The target is a lysozyme inhibitor LprI-like N-terminal domain-containing protein from Gammaproteobacteria.

Target sequence: MQANAKNKPMYKTITLCGMQKTMVKKSQCLDIVVENIDRELQTWVNNQTFALEELAIKTGRGSALSLFKRSQSAFIKYREDNCRWQYLAVSAGHTATIVYKKCYIMLAKNRIKELSHIEKE

Starting minibinder sequence: DSAIERSPEFKRQLRELRELGEEVRRLEGKLTKEEAEAAIDEAYEFFPELFRKSPVLQRLIARLKARP

In silico complex, binder last:
Amino acid sequence: MQANAKNKPMYKTITLCGMQKTMVKKSQCLDIVVENIDRELQTWVNNQTFALEELAIKTGRGSALSLFKRSQSAFIKYREDNCRWQYLAVSAGHTATIVYKKCYIMLAKNRIKELSHIEKE
Amino acid sequence: DSAIERSPEFKRQLRELRELGEEVRRLEGKLTKEEAEAAIDEAYEFFPELFRKSPVLQRLIARLKARP
């Protein structure tokens, strides 16, 4: 994949990537989606981390921050295992990388939705 | 919510959604209306839940999907 900022398309979607003519082009298209979703997920992780660091300073207790960090680590491990077994289940076929990337994107999207949800008392 | 709309991440994602709309327009004739709407819907679903409350985003999505 070429990372050219001038030609980098905005959010390619899984739908638009499915329109590419070859599996190589579909895979390259999905790499753009992966790159974008990784950046967005990290932003929300950082935002939540900063909020919990502020809370820890204010209250003198770091347990919420500690558990959030562990939950994010667990999510990363879960995503890898969940997407890799699906990859391996079809690894003899040409679609394996597409299967992995779609799984990766959908799980990252769902995690972003969780992290962006604001509950107020 | 105006605080959300000032977010640098919201502004960037909104700009990128506008660019998606331009790409969908360039592909006119190569996409069915359903395919174009699905791509716009998928992009909307990628926005974090908090960002999706923005009237600016909702109006942009509606405009992009209303294309003939």

All structures and binding effects described here are computed predictions rather than measurements.

The first design changes the binder's glutamate 16 to histidine and glutamate 19 to glutamine, both in helix 2. Glu16 packs against the target's Tyr11 and pairs with Arg39, but lies near the like-charged Glu40; Glu19 has no lasting contact. Against the starting design, these edits are predicted to make a poorer binder. No reliable pose emerges, so the cause is uncertain, though losing the salt bridge may matter.

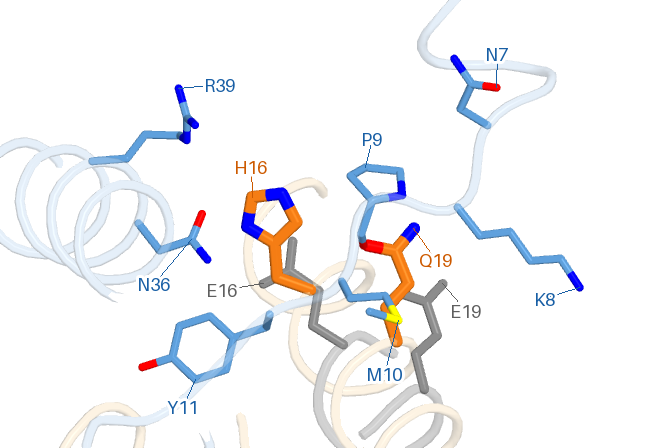
Glutamate 16 to histidine and glutamate 19 to glutamine near the target's Tyr11 and Arg39, with old side chains gray, new ones orange and target residues blue. In every panel, a dashed line is a polar contact in that particular model; only those that persist from model to model count as bonds in the text.

Again from the start, alanine 39 to valine alters a helix 3 residue resting on the target's Leu16. The calculation suggests poorer binding. The binder cannot be placed with confidence; a branched side chain may be too bulky here, and valine also suits helices less well.

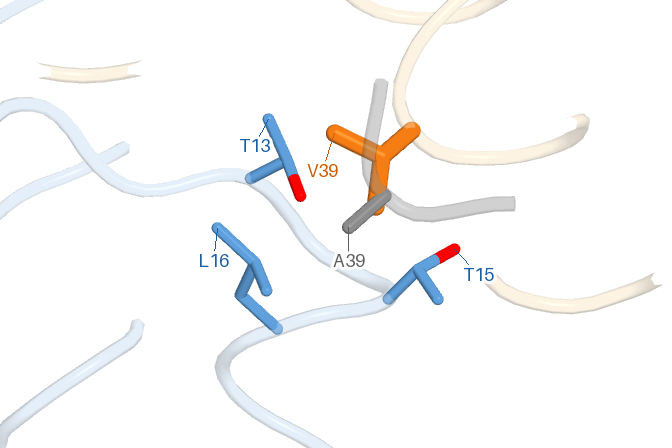
Alanine 39 to valine beside the target's Thr13, Thr15 and Leu16.

Next come glutamate 35 to alanine, alanine 38 to arginine and glutamate 42 to tyrosine, all in helix 3. Glu35 lies against the target's Met19, and Ala38 grazes Thr15. Glu42 packs on Thr13 and Ile14, and hydrogen-bonds to Thr15 and the backbone of Ile14 and Thr15. Owing to these edits, the modelled complex weakens, with no dependable pose. Tyrosine probably cannot reproduce the carboxylate's hydrogen bonds, but any of the edits could contribute.

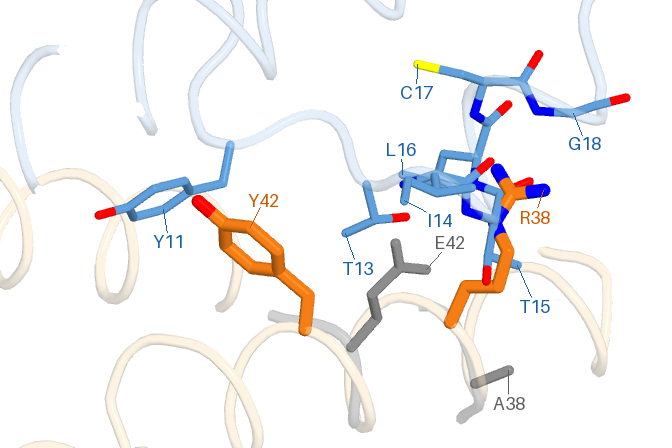
Glutamate 42 to tyrosine and alanine 38 to arginine, overlaid on the earlier pose near the target's Thr13, Ile14 and Thr15.

Glutamate 16 to histidine and glutamate 19 to glutamine return, now with glutamate 45 to aspartate and phenylalanine 47 to methionine. Glu45, in helix 3, only brushes the target's Lys109 and Lys113, while Phe47, in the following loop, has no stable contact. Following these edits, the binder is predicted to bind more strongly, making this the best design so far.

His16 and Gln19 both pack on the target's Tyr11. Asp45 forms a salt bridge with Lys109 and a backbone hydrogen bond to Lys113, which Met47 skims. The binder's Phe46 gains contact with Met106, while its Gln13 stops packing on Glu40. Since the helix 2 pair fares poorly alone, the gain seems to need at least one of the added edits.

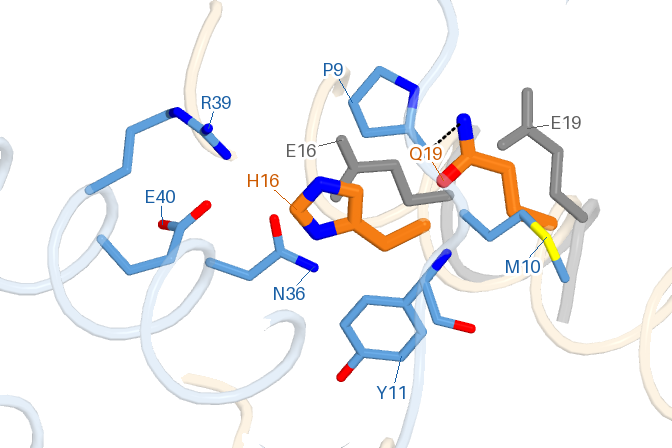
Glutamate 16 to histidine and glutamate 19 to glutamine near the target's Pro9, Tyr11, Arg39 and Glu40.

Leucine 17 to methionine alters a helix 2 residue with no regular target contact. This binder is expected to bind more avidly than the best design so far, and the edit is kept. Met17 also stays off the target, so contacts do not explain the gain.

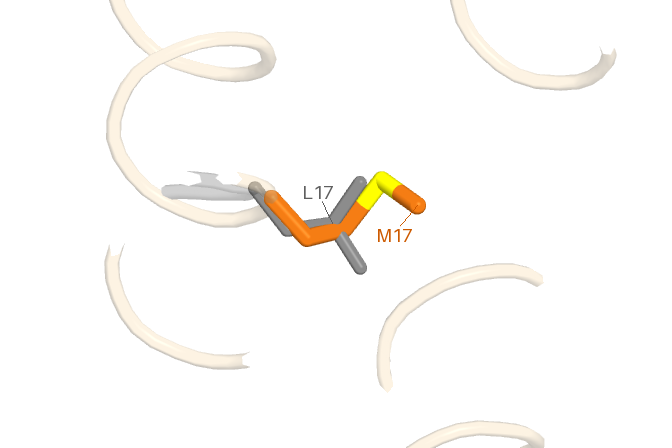
Leucine 17 to methionine, with no target residue close enough to show.

Leucine 31 to isoleucine falls in the loop between helices 2 and 3, where Leu31 touches the target's Leu16 and Met19. Against the best design so far, the edit is predicted to yield a better binder, and it carries forward. Ile31 retains only the Met19 contact, so the benefit may lie in how its shape fits the loop.

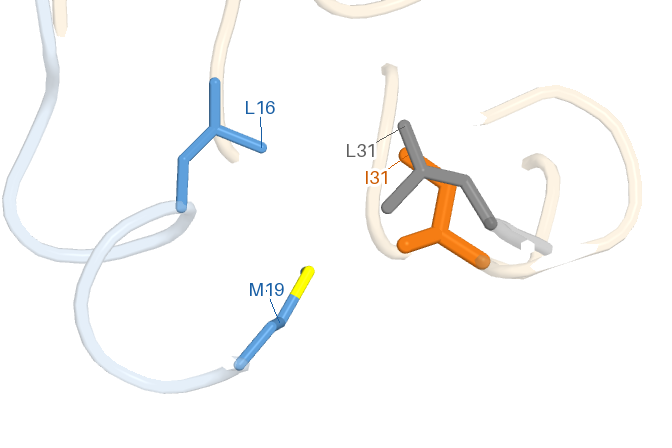
Leucine 31 to isoleucine beside the target's Leu16 and Met19.

Alanine 38 to histidine enlarges the residue that grazes the target's Thr15. Modelling suggests poorer binding, and alanine stays. His38 both packs on Thr15 and hydrogen-bonds to it, so added contacts do not guarantee improvement. The cost of confining a larger polar side chain may outweigh them.

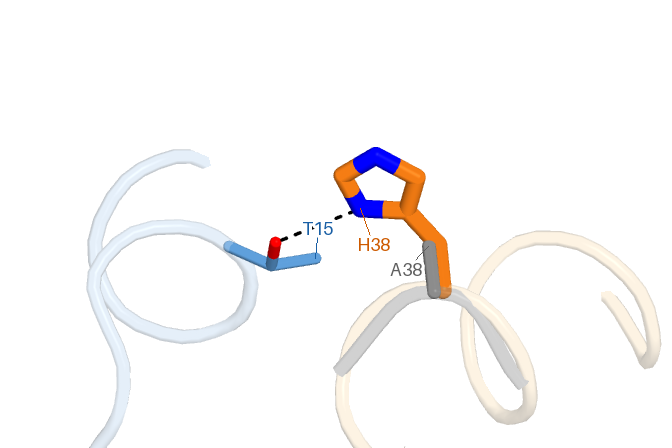
Alanine 38 to histidine beside the target's Thr15.

The next design combines glutamate 9 to proline, early in helix 2, with glutamate 49 to aspartate, in the loop after helix 3. Glu9 at this stage packs on the target's Trp44 and hydrogen-bonds to Asn47, and Glu49 lies against His117. With these edits, the computed complex strengthens, and both are retained.

Pro9 rests on the target's Thr43. Asp49 adds a hydrogen bond to His117 and a salt bridge to Lys113, which loses its bridge to the binder's Asp45. The binder's Arg12 and Met47 gain hydrogen bonds to Thr43 and Lys113, respectively. Proline may steady the start of the helix, and the shorter acid may sit better, but their effects cannot be separated.

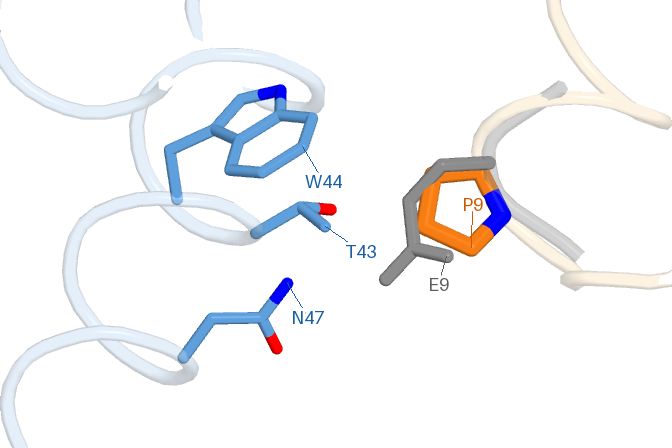
Glutamate 9 to proline near the target's Thr43, Trp44 and Asn47.

Lysine 53 to glutamate, in the same loop as Asp49, accompanies valine 56 to glutamate, in helix 4. Neither original residue holds a target contact. After these edits, predicted binding is weaker, and both are dropped. The glutamates make no contacts either, and the binder's Pro9 leaves the target's Thr43, suggesting an indirect effect.

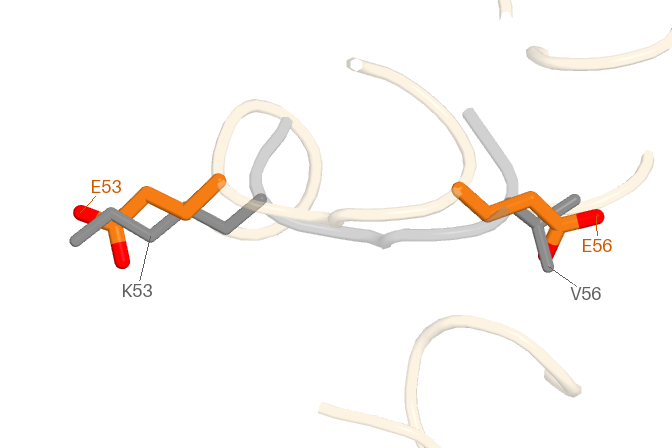
Lysine 53 to glutamate and valine 56 to glutamate, with no target residue close enough to show.

Valine 24 to isoleucine enlarges a helix 2 residue that has no persistent target contact. This binder is expected to bind about as avidly as the best design so far, which stands. Ile24 likewise finds no partner on the target, and the binder's Glu35 loses contact with Met19 at little apparent cost.

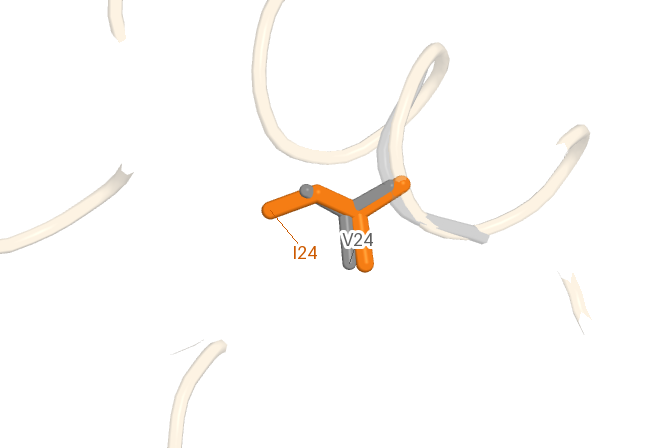
Valine 24 to isoleucine, with no target residue close enough to show.

Valine 24 to isoleucine then joins glutamine 13 to asparagine, also in helix 2, and proline 68 to leucine, at the C-terminus. Only Gln13 engages the target, now through a hydrogen bond to Glu40. Compared with the best design so far, the result is predicted to be a better binder, and all three edits carry forward. Asn13 keeps that bond and the others remain off the target, leaving the gain unexplained. Ile24 does little alone, which points toward the other edits or the combination.

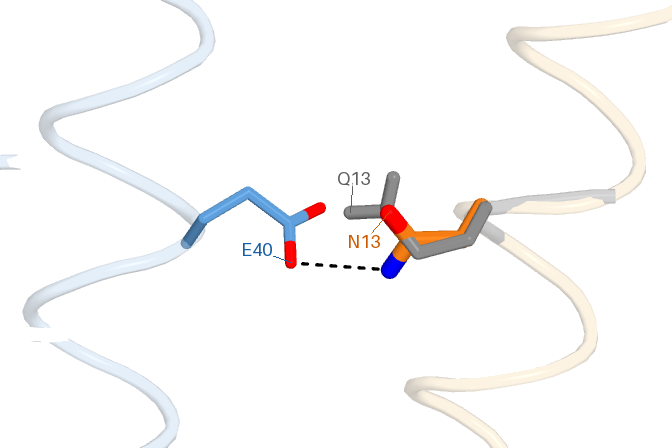
Glutamine 13 to asparagine beside the target's Glu40.

Another design makes the edits glutamate 35 to arginine, glutamate 42 to arginine, proline 48 to valine and phenylalanine 51 to leucine. Glu35 touches the target's Met19, and Glu42 bonds to Ile14 and Thr15. In the loop, Pro48 and Phe51 pack on Trp44, with Pro48 also reaching Ser116. Calculation suggests far poorer binding, and the edits are discarded. No trustworthy pose remains. Arginine cannot accept hydrogen bonds as Glu42 does, and the rings against Trp44 are gone; either loss could matter.

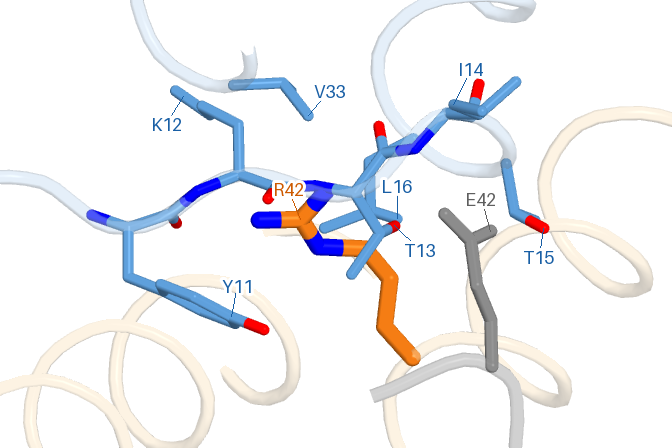
Glutamate 42 to arginine, overlaid on the earlier pose near the target's Thr13, Ile14 and Thr15.

Next are glutamate 23 to threonine and leucine 27 to isoleucine in helix 2, with phenylalanine 46 to tyrosine in helix 3 and proline 48 to asparagine. Glu23 pairs with the target's Lys12, Leu27 brushes Leu16, and Pro48 meets Trp44 and Ser116. Phe46 nestles against Ile37, Ile105, Met106 and Lys109. Owing to these edits, the predicted complex weakens greatly, and none is kept. The pose is unresolved, so the lost salt bridge, a hydroxyl in a largely nonpolar pocket and the missing proline are all possible causes.

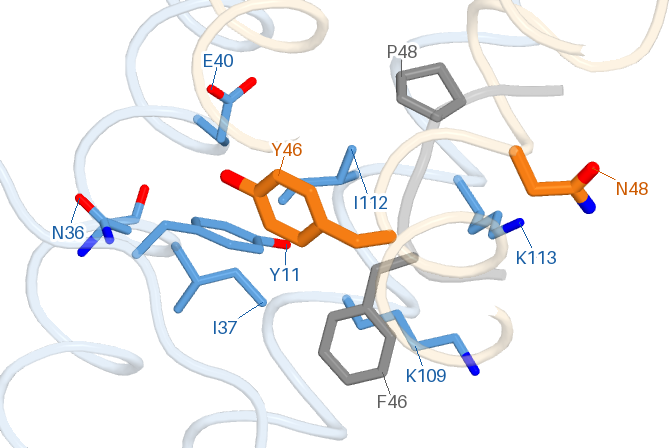
Phenylalanine 46 to tyrosine and proline 48 to asparagine, overlaid on the earlier pose near the target's Ile37, Lys109 and Ile112.

Valine 56 to glutamate now appears alone, at its helix 4 position off the interface. Following the edit, the binder is predicted to bind about as strongly as before, and valine stays. Glu56 makes no lasting contact. This implicates the edit at Lys53, or the pairing, in the earlier loss, although the surrounding sequence has since changed.

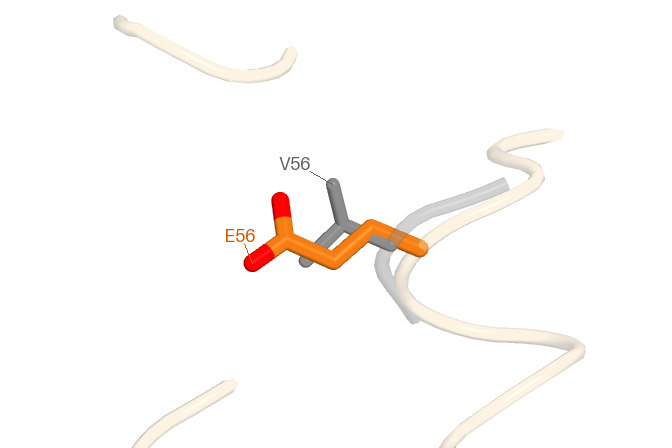
Valine 56 to glutamate, with no target residue close enough to show.

Leucine 20 to histidine alters a helix 2 residue packed against the target's Tyr11, Thr13 and Leu16. This binder is expected to bind far less avidly than the best design so far, so leucine remains. His20 touches the same residues, but the binder's Gln19 loses its contacts with Pro9 and Tyr11, and its Leu50 leaves Trp44. A flat, polar ring probably fits this patch badly and shifts the binder.

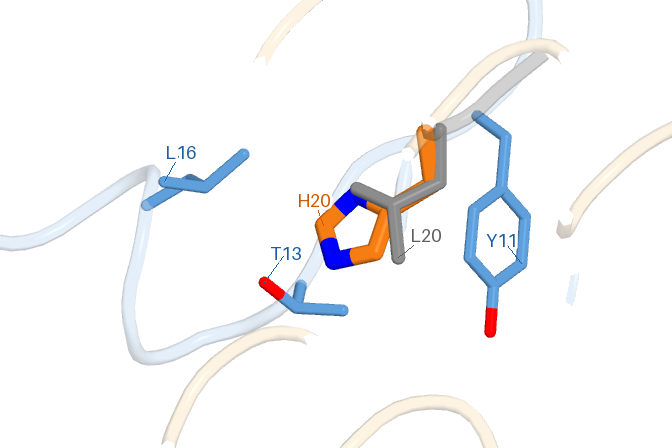
Leucine 20 to histidine among the target's Tyr11, Thr13 and Leu16.

Glutamine 19 to isoleucine replaces a residue that packs on the target's Tyr11 and hydrogen-bonds to the backbone of its Pro9. Against the best design so far, the edit is predicted to leave binding about unchanged, and it is not adopted. Ile19 packs on both residues, so nonpolar contact may compensate for the lost bond.

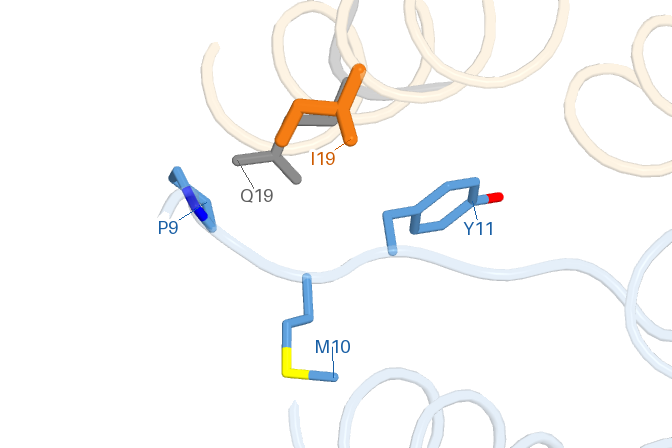
Glutamine 19 to isoleucine near the target's Pro9, Met10 and Tyr11.

Histidine 16 to glutamate, glutamine 19 to glutamate and aspartate 45 to glutamate restore starting residues. His16 and Gln19 lie on the target's Tyr11, Gln19 bonds to its Pro9, and Asp45 engages Lys109 and Lys113. Modelling suggests far poorer binding, and the edits are dropped.

Glu16 still packs on the target's Tyr11, but Glu19 only skims Met10 and Tyr11. Glu45 keeps the backbone bond to Lys113 without the Lys109 salt bridge. The binder's Glu23 gains contact with Met10, while its Leu50 leaves Trp44 and Ser116. Extra charge beside Tyr11 and the lost bridge may both contribute.

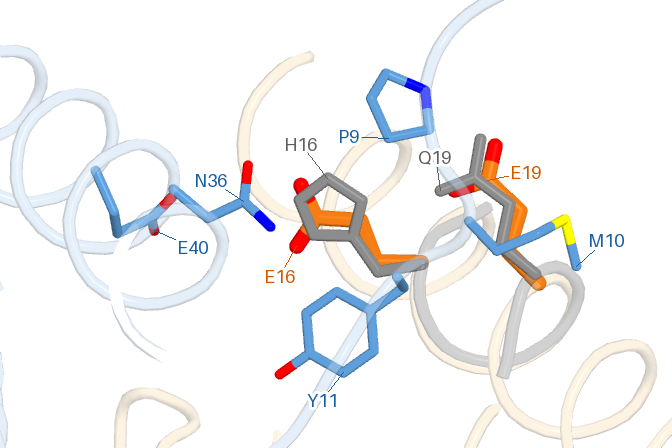
Glutamine 19 to glutamate and histidine 16 to glutamate near the target's Pro9, Tyr11 and Glu40.

The best design overall is the one that introduces Asn13, Ile24 and Leu68, and it also carries Pro9, His16, Met17, Gln19, Ile31, Asp45, Met47 and Asp49. It is predicted to bind far better than the start, with a confidently modelled interface.

Final sequence: DSAIERSPPFKRNLRHMRQLGEEIRRLEGKITKEEAEAAIDEAYDFMPDLFRKSPVLQRLIARLKARL

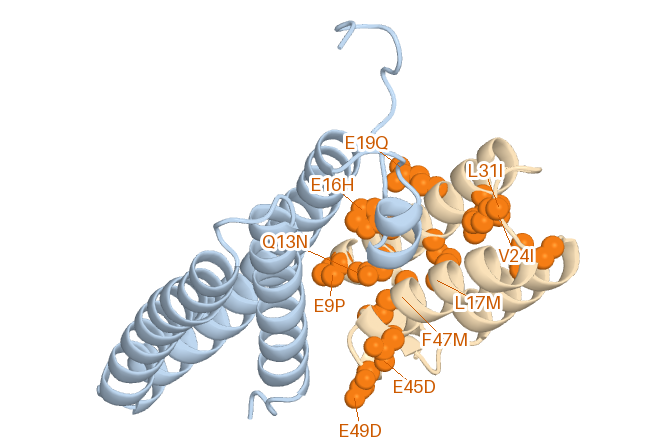
The final complex, with the target pale blue, the binder pale orange and side chains that differ from the start as orange spheres.

Along the target's N-terminal stretch, the predictions favor leucine at binder position 20 against Tyr11, Thr13 and Leu16, a small alanine at 39, and isoleucine at 31 against Met19. Beside Tyr11 they favor histidine at 16 and glutamine or isoleucine at 19, though the histidine and glutamine pair helps only alongside other edits.

The favored interface also keeps the binder's Glu42 bonded to Ile14 and Thr15, its Phe46 against Ile37, Ile105 and Met106, and its Pro48, Leu50 and Phe51 on Trp44. The binder's acidic Glu22, Glu23, Asp45 and Asp49 meet the target's Lys8, Lys12, Lys109 and Lys113, respectively, while its Pro9, Arg12 and Asn13 cover Thr43 and Glu40. These preferences rest on modelled contacts and grouped edits, so they are less certain.

The predictions argue against histidine at binder position 20 or 38 and valine at 39, and more tentatively against glutamate at 53 or replacing Glu42, Phe46 or Pro48.